Side-chain replacements in a nanobody directed at ribosomal protein uS19

The target was small ribosomal subunit protein uS19 from Synechococcus sp.: MGRSLKKGPFIADSLLRKLEKQNDNDDKSVIKTWSRASTILPMMIGHTIAVHNGKSHIPVFITEQMVGHKLGEFAPTRTFKGHIKDKKGGR

The starting nanobody, numbered sequentially along its chain, was: EVQLVESGGGVVQPGGSLRLSCAASGFTISDYNMYWYRQAAGIERELIASILSSGRTAYVDSVKGRFTISRDNSENTMYLQMNSLRAEDTGLYYCARAKYPSSSRSTSLLGEPGYWGQGTLVTVSS

The predicted pose of the binder on its target:
């Protein structure tokens, strides 16, 4: 178990500490975090991390396919779309 | 159209139990991640439990061991069994559905709730 390597991806210290403690105790309780910029690491697989999106904590169950992405990608604050009704109204 | 209707809230003494139901319509409940949130007066809405489309569950520390999230796919209904209730469990309880289905390539956005019920009130007091 390690923290950030020399040039590795960013992970907030508080989040890393919680993950390390949970892994040591085989604890799978939801971890609440505000760190949208933290990168998903392999050690996170199988955890549920609730990421705050400005309104509430959004639960994110970490899978292998998510490794390398940032937590905030799974708890977006909003979606930029030029056209909000692609589905309704037959346009 | 997607609808979520919570029921089962009420007044209960500390140590008591309640079972909340979330009846879903307009979608198949097992295709989506589903959540229970609660909101006490003056506090932001708090995630308390989740059940993924796969059936995997997760709980916040404050309710783990006392609350059980489940679903009945034949009834298209999610449940929250609440045991050993405490005064701090008082609040409005909301069910929520993830915005996107779990099978989509956009699963990178699985966590975001897209639909909410109106809430059912739980009061734990003597």
């Amino acid at each position: 178990m390690g923290r950030s390597l020399k040039k590795g991806p960013f992970i907030a210290d508080s989040l890393l500490r919680k993950l390390e403690k949970q892994n040591d105790n085989d604890d799978k309780s939801v971890i609440k975090t505000w760190s949208r910029a933290s990168t998903i690491l392999p050690m996170m697989i199988g955890h549920t991390i609730a990421v705050h999106n400005g309104k509430s904590h959004i639960p994110v169950f970490i899978t292998e396919q998510m490794v390398g992405h940032k937590l905030g990608e799974f708890a977006p604050t909003r979606t930029f779309k030029g056209h909000i009704k692609d589905k309704k109204g037959g346009r | 159209e997607v609808q979520l209707v919570e029921s089962g809230g009420g007044v209960v003494q500390p140590g008591g139990s309640l079972r909340l139901s979330c009846a879903a319509s307009g979608f198949t409940i097992s295709d989506y991640n589903m959540y229970w949130y609660r909101q006490a007066a003056g506090i932001e809405r708090e995630l308390i439990a989740s059940i993924l489309s796969s059936g995997r569950t997760a709980y916040v520390d404050s309710v783990k061991g006392r609350f059980t999230i489940s679903r009945d796919n034949s009834e298209n209904t999610m449940y929250l069994q609440m045991n050993s209730l405490r005064a701090e469990d008082t609040g409005l309880y909301y069910c929520a559905r993830a915005k996107y289905p779990s099978s989509s390539r956009s699963t990178s956005l699985l966590g975001e709730p897209g639909y909410w019920g109106q809430g059912t009130l739980v009061t734990v007091s003597s």

All structures and binding outcomes described here were computed predictions, and none was measured experimentally.

Round 1 made the replacement S108K in the binder's CDR3, and the predicted hold on the target became tighter. Ser108 had made no consistent contact, whereas Lys108 lay against Glu73 and Phe74 in a target helix and formed a salt bridge with Glu73. Lysine probably suited this site because its long hydrocarbon stem could pack while its charged tip met the acid. This variant became the current lead.

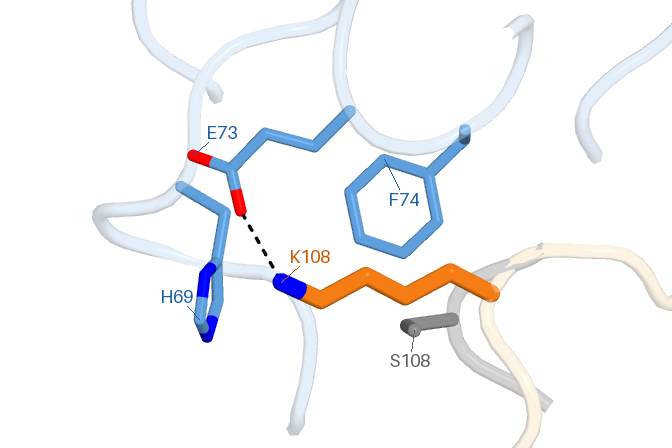
S108K near target His69, Glu73 and Phe74, with the old side chain gray, the new one orange and target residues blue. Here and below, any dashes link polar atoms that lie close in one sampled model; some don't hold up in repeat predictions, and the text doesn't count them.

In round 2, a CDR2 variant carrying A58W and Y59M fell far short of the current lead in predicted binding. Ala58 had rested against target Thr48, and the Tyr59 backbone had hydrogen-bonded to that of target Val30. The variant could not be placed reliably on the target. Crowding by tryptophan was plausible, although the two replacements were not separated.

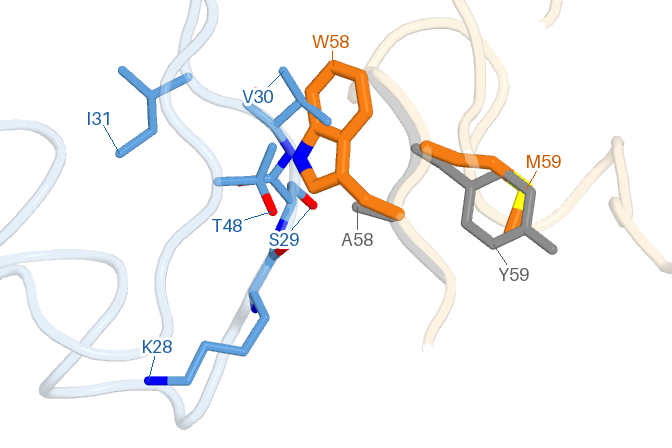
A58W and Y59M, overlaid on the earlier pose, with target Lys28, Ser29, Val30, Ile31 and Thr48.

With L52I in CDR2, in round 3, the complex was predicted to form less readily. Leu52 had packed against Phe61 on a target strand, but the variant's position was uncertain. Isoleucine branches closer to the backbone than leucine, which may have spoiled the fit against the ring.

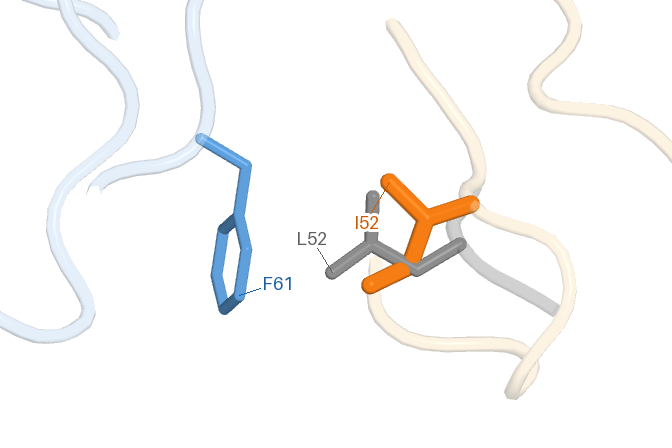
L52I beside target Phe61.

In round 4, L109G in CDR3 was expected to weaken binding. Leu109 had covered Pro76 in a target loop, and no dependable arrangement emerged without it. Glycine presumably gave up that nonpolar contact and made CDR3 more flexible.

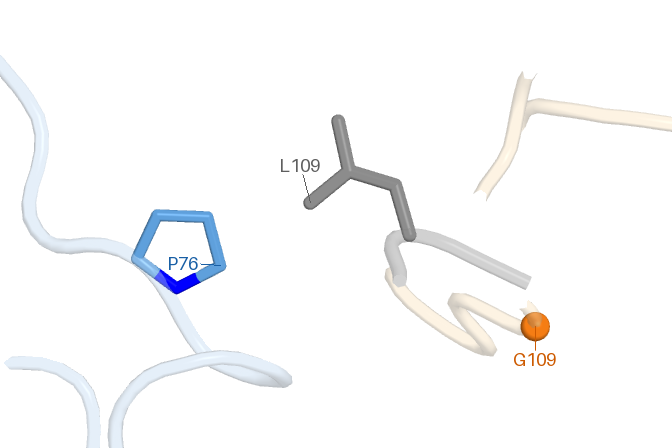
L109G, overlaid on the earlier pose, with target Pro76.

Round 5 combined T107I and E112Y in CDR3, and the modelled hold became much tighter. Thr107 had lacked a regular partner, while Ile107 packed against target Gln65. Glu112 had only grazed target Ile58 and Pro76, while Tyr112 settled against Ile58. Both replacements added nonpolar surface that could be buried, but neither could be credited alone. Both were carried forward with Lys108.

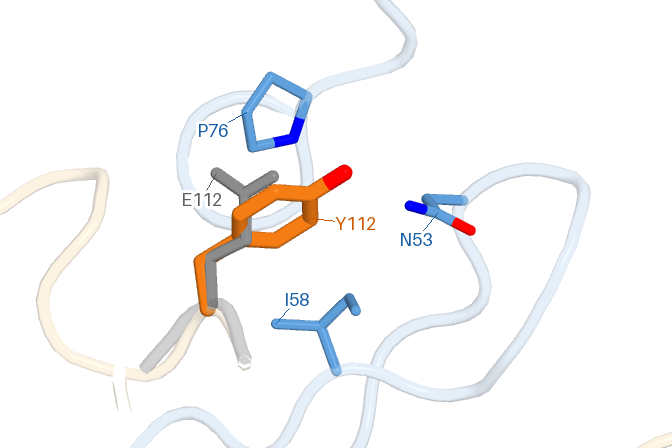
E112Y near target Asn53, Ile58 and Pro76.

In round 6, the variant with A58R and Y59I was predicted to bind far less well than the current lead. It had no reliable placement, leaving the fate of the contacts with target Thr48 and Val30 unknown. As in round 2, a large residue had replaced the binder's alanine, suggesting a shortage of room, although the loss of Tyr59 may also have mattered.

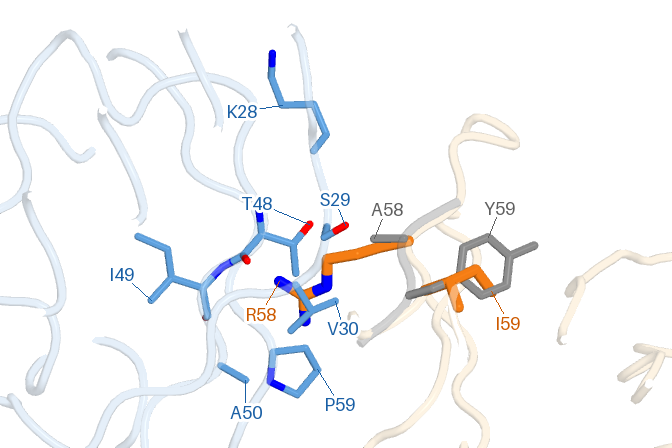
A58R and Y59I, overlaid on the earlier pose, with target residues including Val30, Thr48 and Pro59.

When the binder underwent I107V in round 7, the complex was expected to form less readily. Ile107 had touched target Gln65, whereas Val107 touched the neighboring Met66 in the same helix. Being one carbon smaller, valine probably filled this site less completely.

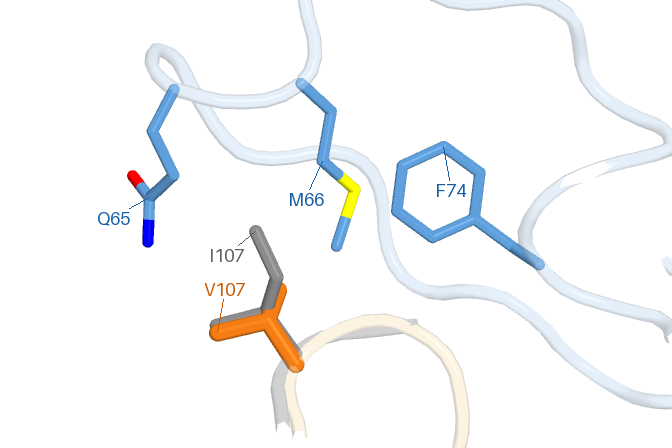
I107V near target Gln65, Met66 and Phe74.

In round 8, L52V was predicted to weaken binding greatly. Val52 still met target Phe61, as leucine had, but packing between the binder's framework Glu44 and target His52 was lost. Together with round 3, this suggested that the position needed leucine's shape and reach as well as its nonpolar character.

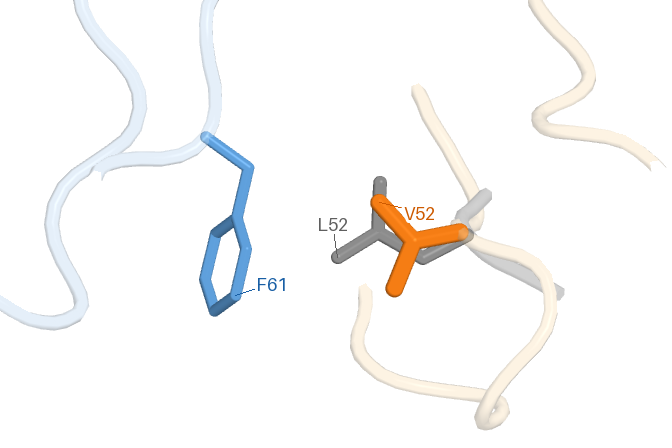
L52V beside target Phe61.

Round 9 introduced G111P in CDR3, and the computed hold became much looser. Gly111 had only brushed target Ile58 and Pro59, and the proline variant could not be positioned with confidence. Such light contacts did not explain the loss. Proline's ring may have prevented a backbone conformation that glycine allowed.

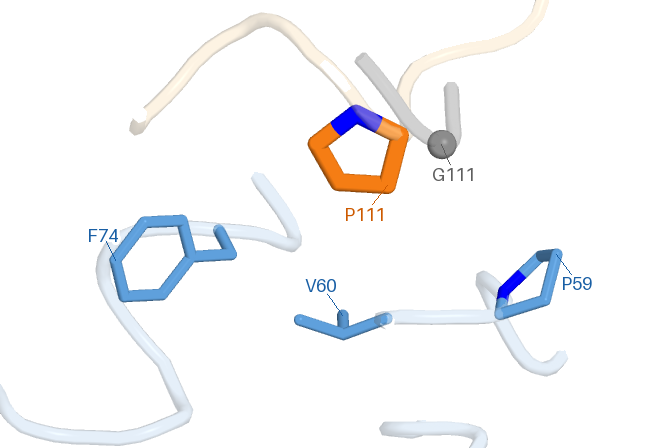
G111P near target Pro59, Val60 and Phe74.

In round 10, the A58L variant underperformed the current lead by a wide margin in predicted binding. Alanine had originally fitted against target Thr48, whereas leucine yielded no trustworthy complex. Binder Tyr59 was unchanged, so enlarging residue 58 was enough to do harm, consistent with limited space beside the target strand.

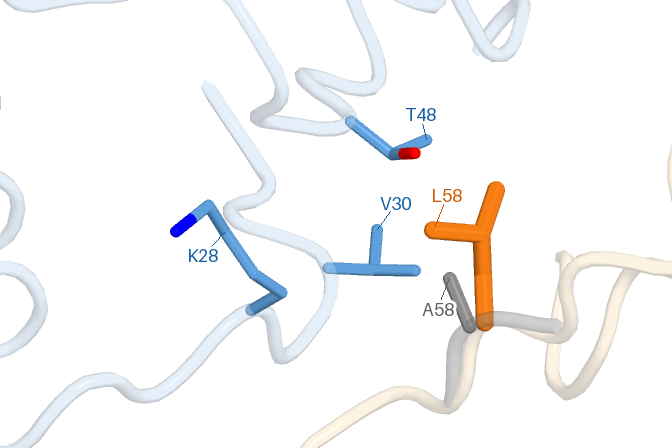
A58L, overlaid on the earlier pose, with target Lys28, Val30 and Thr48.

With K108Y, in round 11, the complex was predicted to assemble less readily. Tyr108 still lay against target Glu73 but lost lysine's salt bridge and its contact with target Phe74. Binder Ile107 picked up Phe74, apparently without making up the difference.

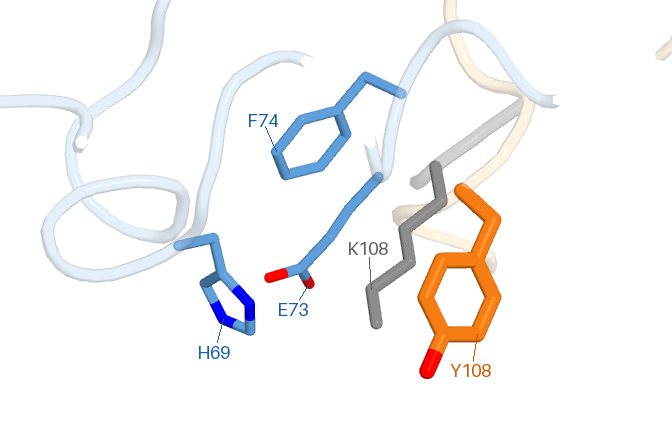
K108Y near target His69, Glu73 and Phe74.

In round 12, K108Y together with L109K was expected to weaken binding sharply. The original residues had engaged target Glu73, Phe74 and Pro76, and the variant's placement was unresolved. The loss exceeded that from K108Y alone, suggesting that a charged residue 109 was a poor partner for the nonpolar Pro76.

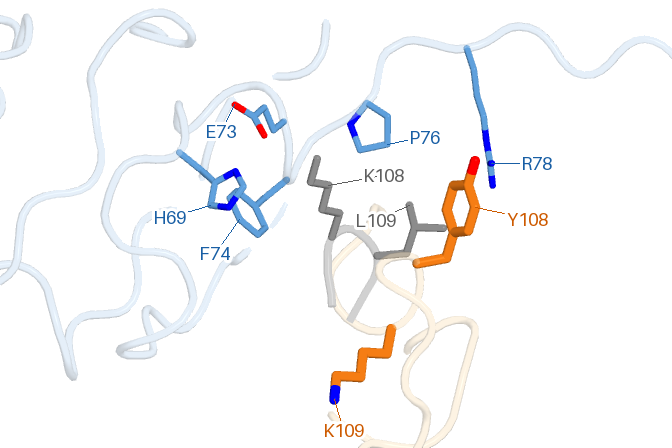
K108Y and L109K, overlaid on the earlier pose, with target His69, Glu73, Phe74, Pro76 and Arg78.

Round 13 tested K108H, and the predicted hold loosened. His108 kept the packing against target Glu73 and Phe74, but a hydrogen bond replaced the salt bridge. Elsewhere, binder Ile107 gained contact with Phe74, and binder Asp61 lost its hydrogen bond to target Ser29. Since histidine and tyrosine are both mostly neutral, their results pointed to the value of a positive charge here.

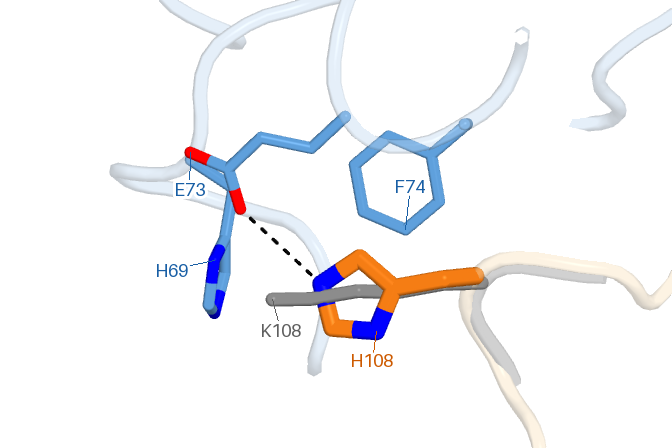
K108H near target His69, Glu73 and Phe74.

In round 14, the CDR3 variant P113E trailed the current lead in modelled binding. Glu113 retained proline's contact with target Ile58 and added a hydrogen bond to target Ser56. Binder Ser50 also gained contact with target Pro59, and binder Ile107 with target Met66 and Phe74. However, binder Leu109 and Tyr112 came away from target Pro76 and Ile58, respectively. Proline may have held the loop in a shape worth more than the added contacts.

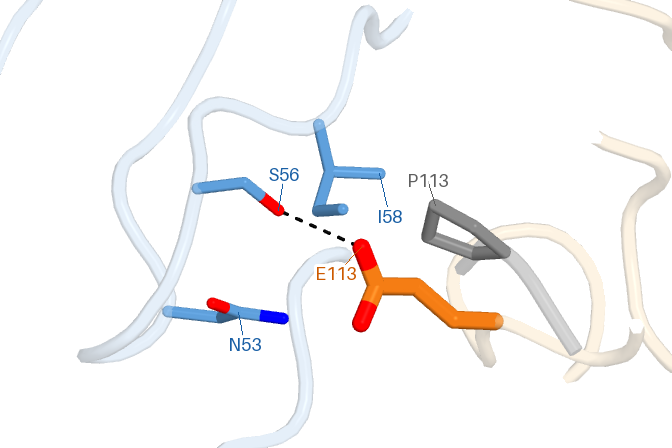
P113E, with the earlier binder overlaid on the new pose, near target Asn53, Ser56 and Ile58.

With K99L in CDR3, in round 15, the complex was predicted to form more readily. Lys99 had had no lasting contact, whereas Leu99 packed against Phe80 in a target loop. Binder Leu109 also reached Phe80, and binder Tyr112 hydrogen-bonded to its backbone. In addition, binder Ile107 gained target Phe74, and binder Asp61 no longer sat close to the similarly charged target Asp27. Exchanging a charge for leucine probably made a nonpolar seat for the Phe80 ring. The replacement was kept in the current lead.

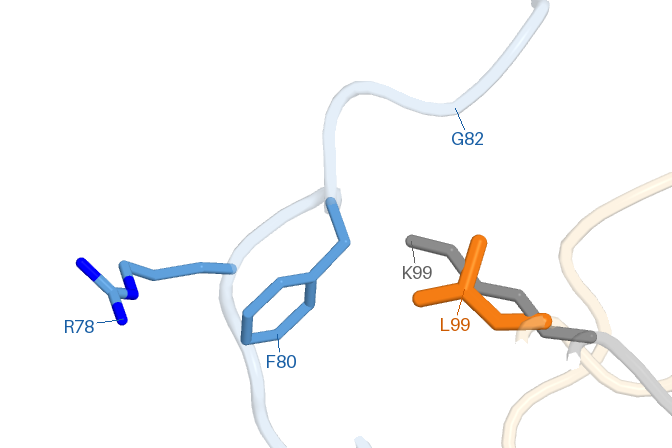
K99L near target Arg78, Phe80 and Gly82.

In round 16, L52I combined with L109I was expected to weaken binding greatly. Like the leucines before them, Ile52 touched target Phe61, and Ile109 touched target Pro76 and Phe80, so the contacts did not explain the result. L52I had already been unfavorable alone, and the contribution of L109I was not isolated.

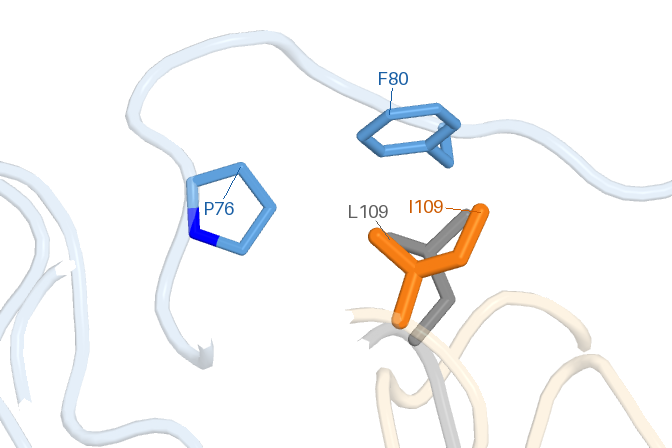
L109I near target Pro76 and Phe80.

The best design overall came from round 15 and was predicted to bind far better than the start. It carried K99L, T107I, S108K and E112Y: EVQLVESGGGVVQPGGSLRLSCAASGFTISDYNMYWYRQAAGIERELIASILSSGRTAYVDSVKGRFTISRDNSENTMYLQMNSLRAEDTGLYYCARALYPSSSRSIKLLGYPGYWGQGTLVTVSS

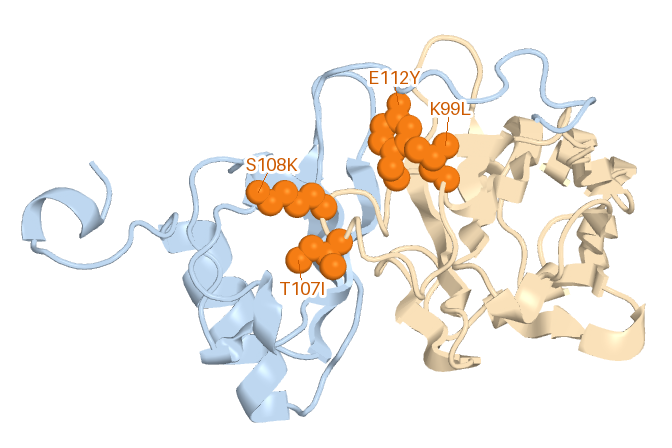
The final complex, with the target pale blue, the binder pale orange and side chains that differ from the start as orange spheres.

Overall, the predictions favored a CDR3 that offered nonpolar side chains and a well-placed positive charge. Leu99, Leu109 and Tyr112 gathered around target Phe80, with the latter two also covering Pro76. Ile107 met target Gln65 and Phe74, and Lys108 paired with target Glu73. In CDR2, they favored leucine at 52 against target Phe61 and a small residue at 58.

Other binder contacts persisted but were not tested individually. Tyr35 and Leu47 packed against target Pro59, Glu46 and Lys64 formed salt bridges with target Lys32 and Asp27, and Tyr37, Arg56 and Tyr59 hydrogen-bonded to the target backbone. The predictions disfavored bulk at binder position 58, isoleucine or valine at 52, valine at 107, neutral rings at 108, and glycine or lysine at 109. They also favored retaining Gly111 and Pro113, which probably shaped the loop that presented the CDR3 side chains to the target.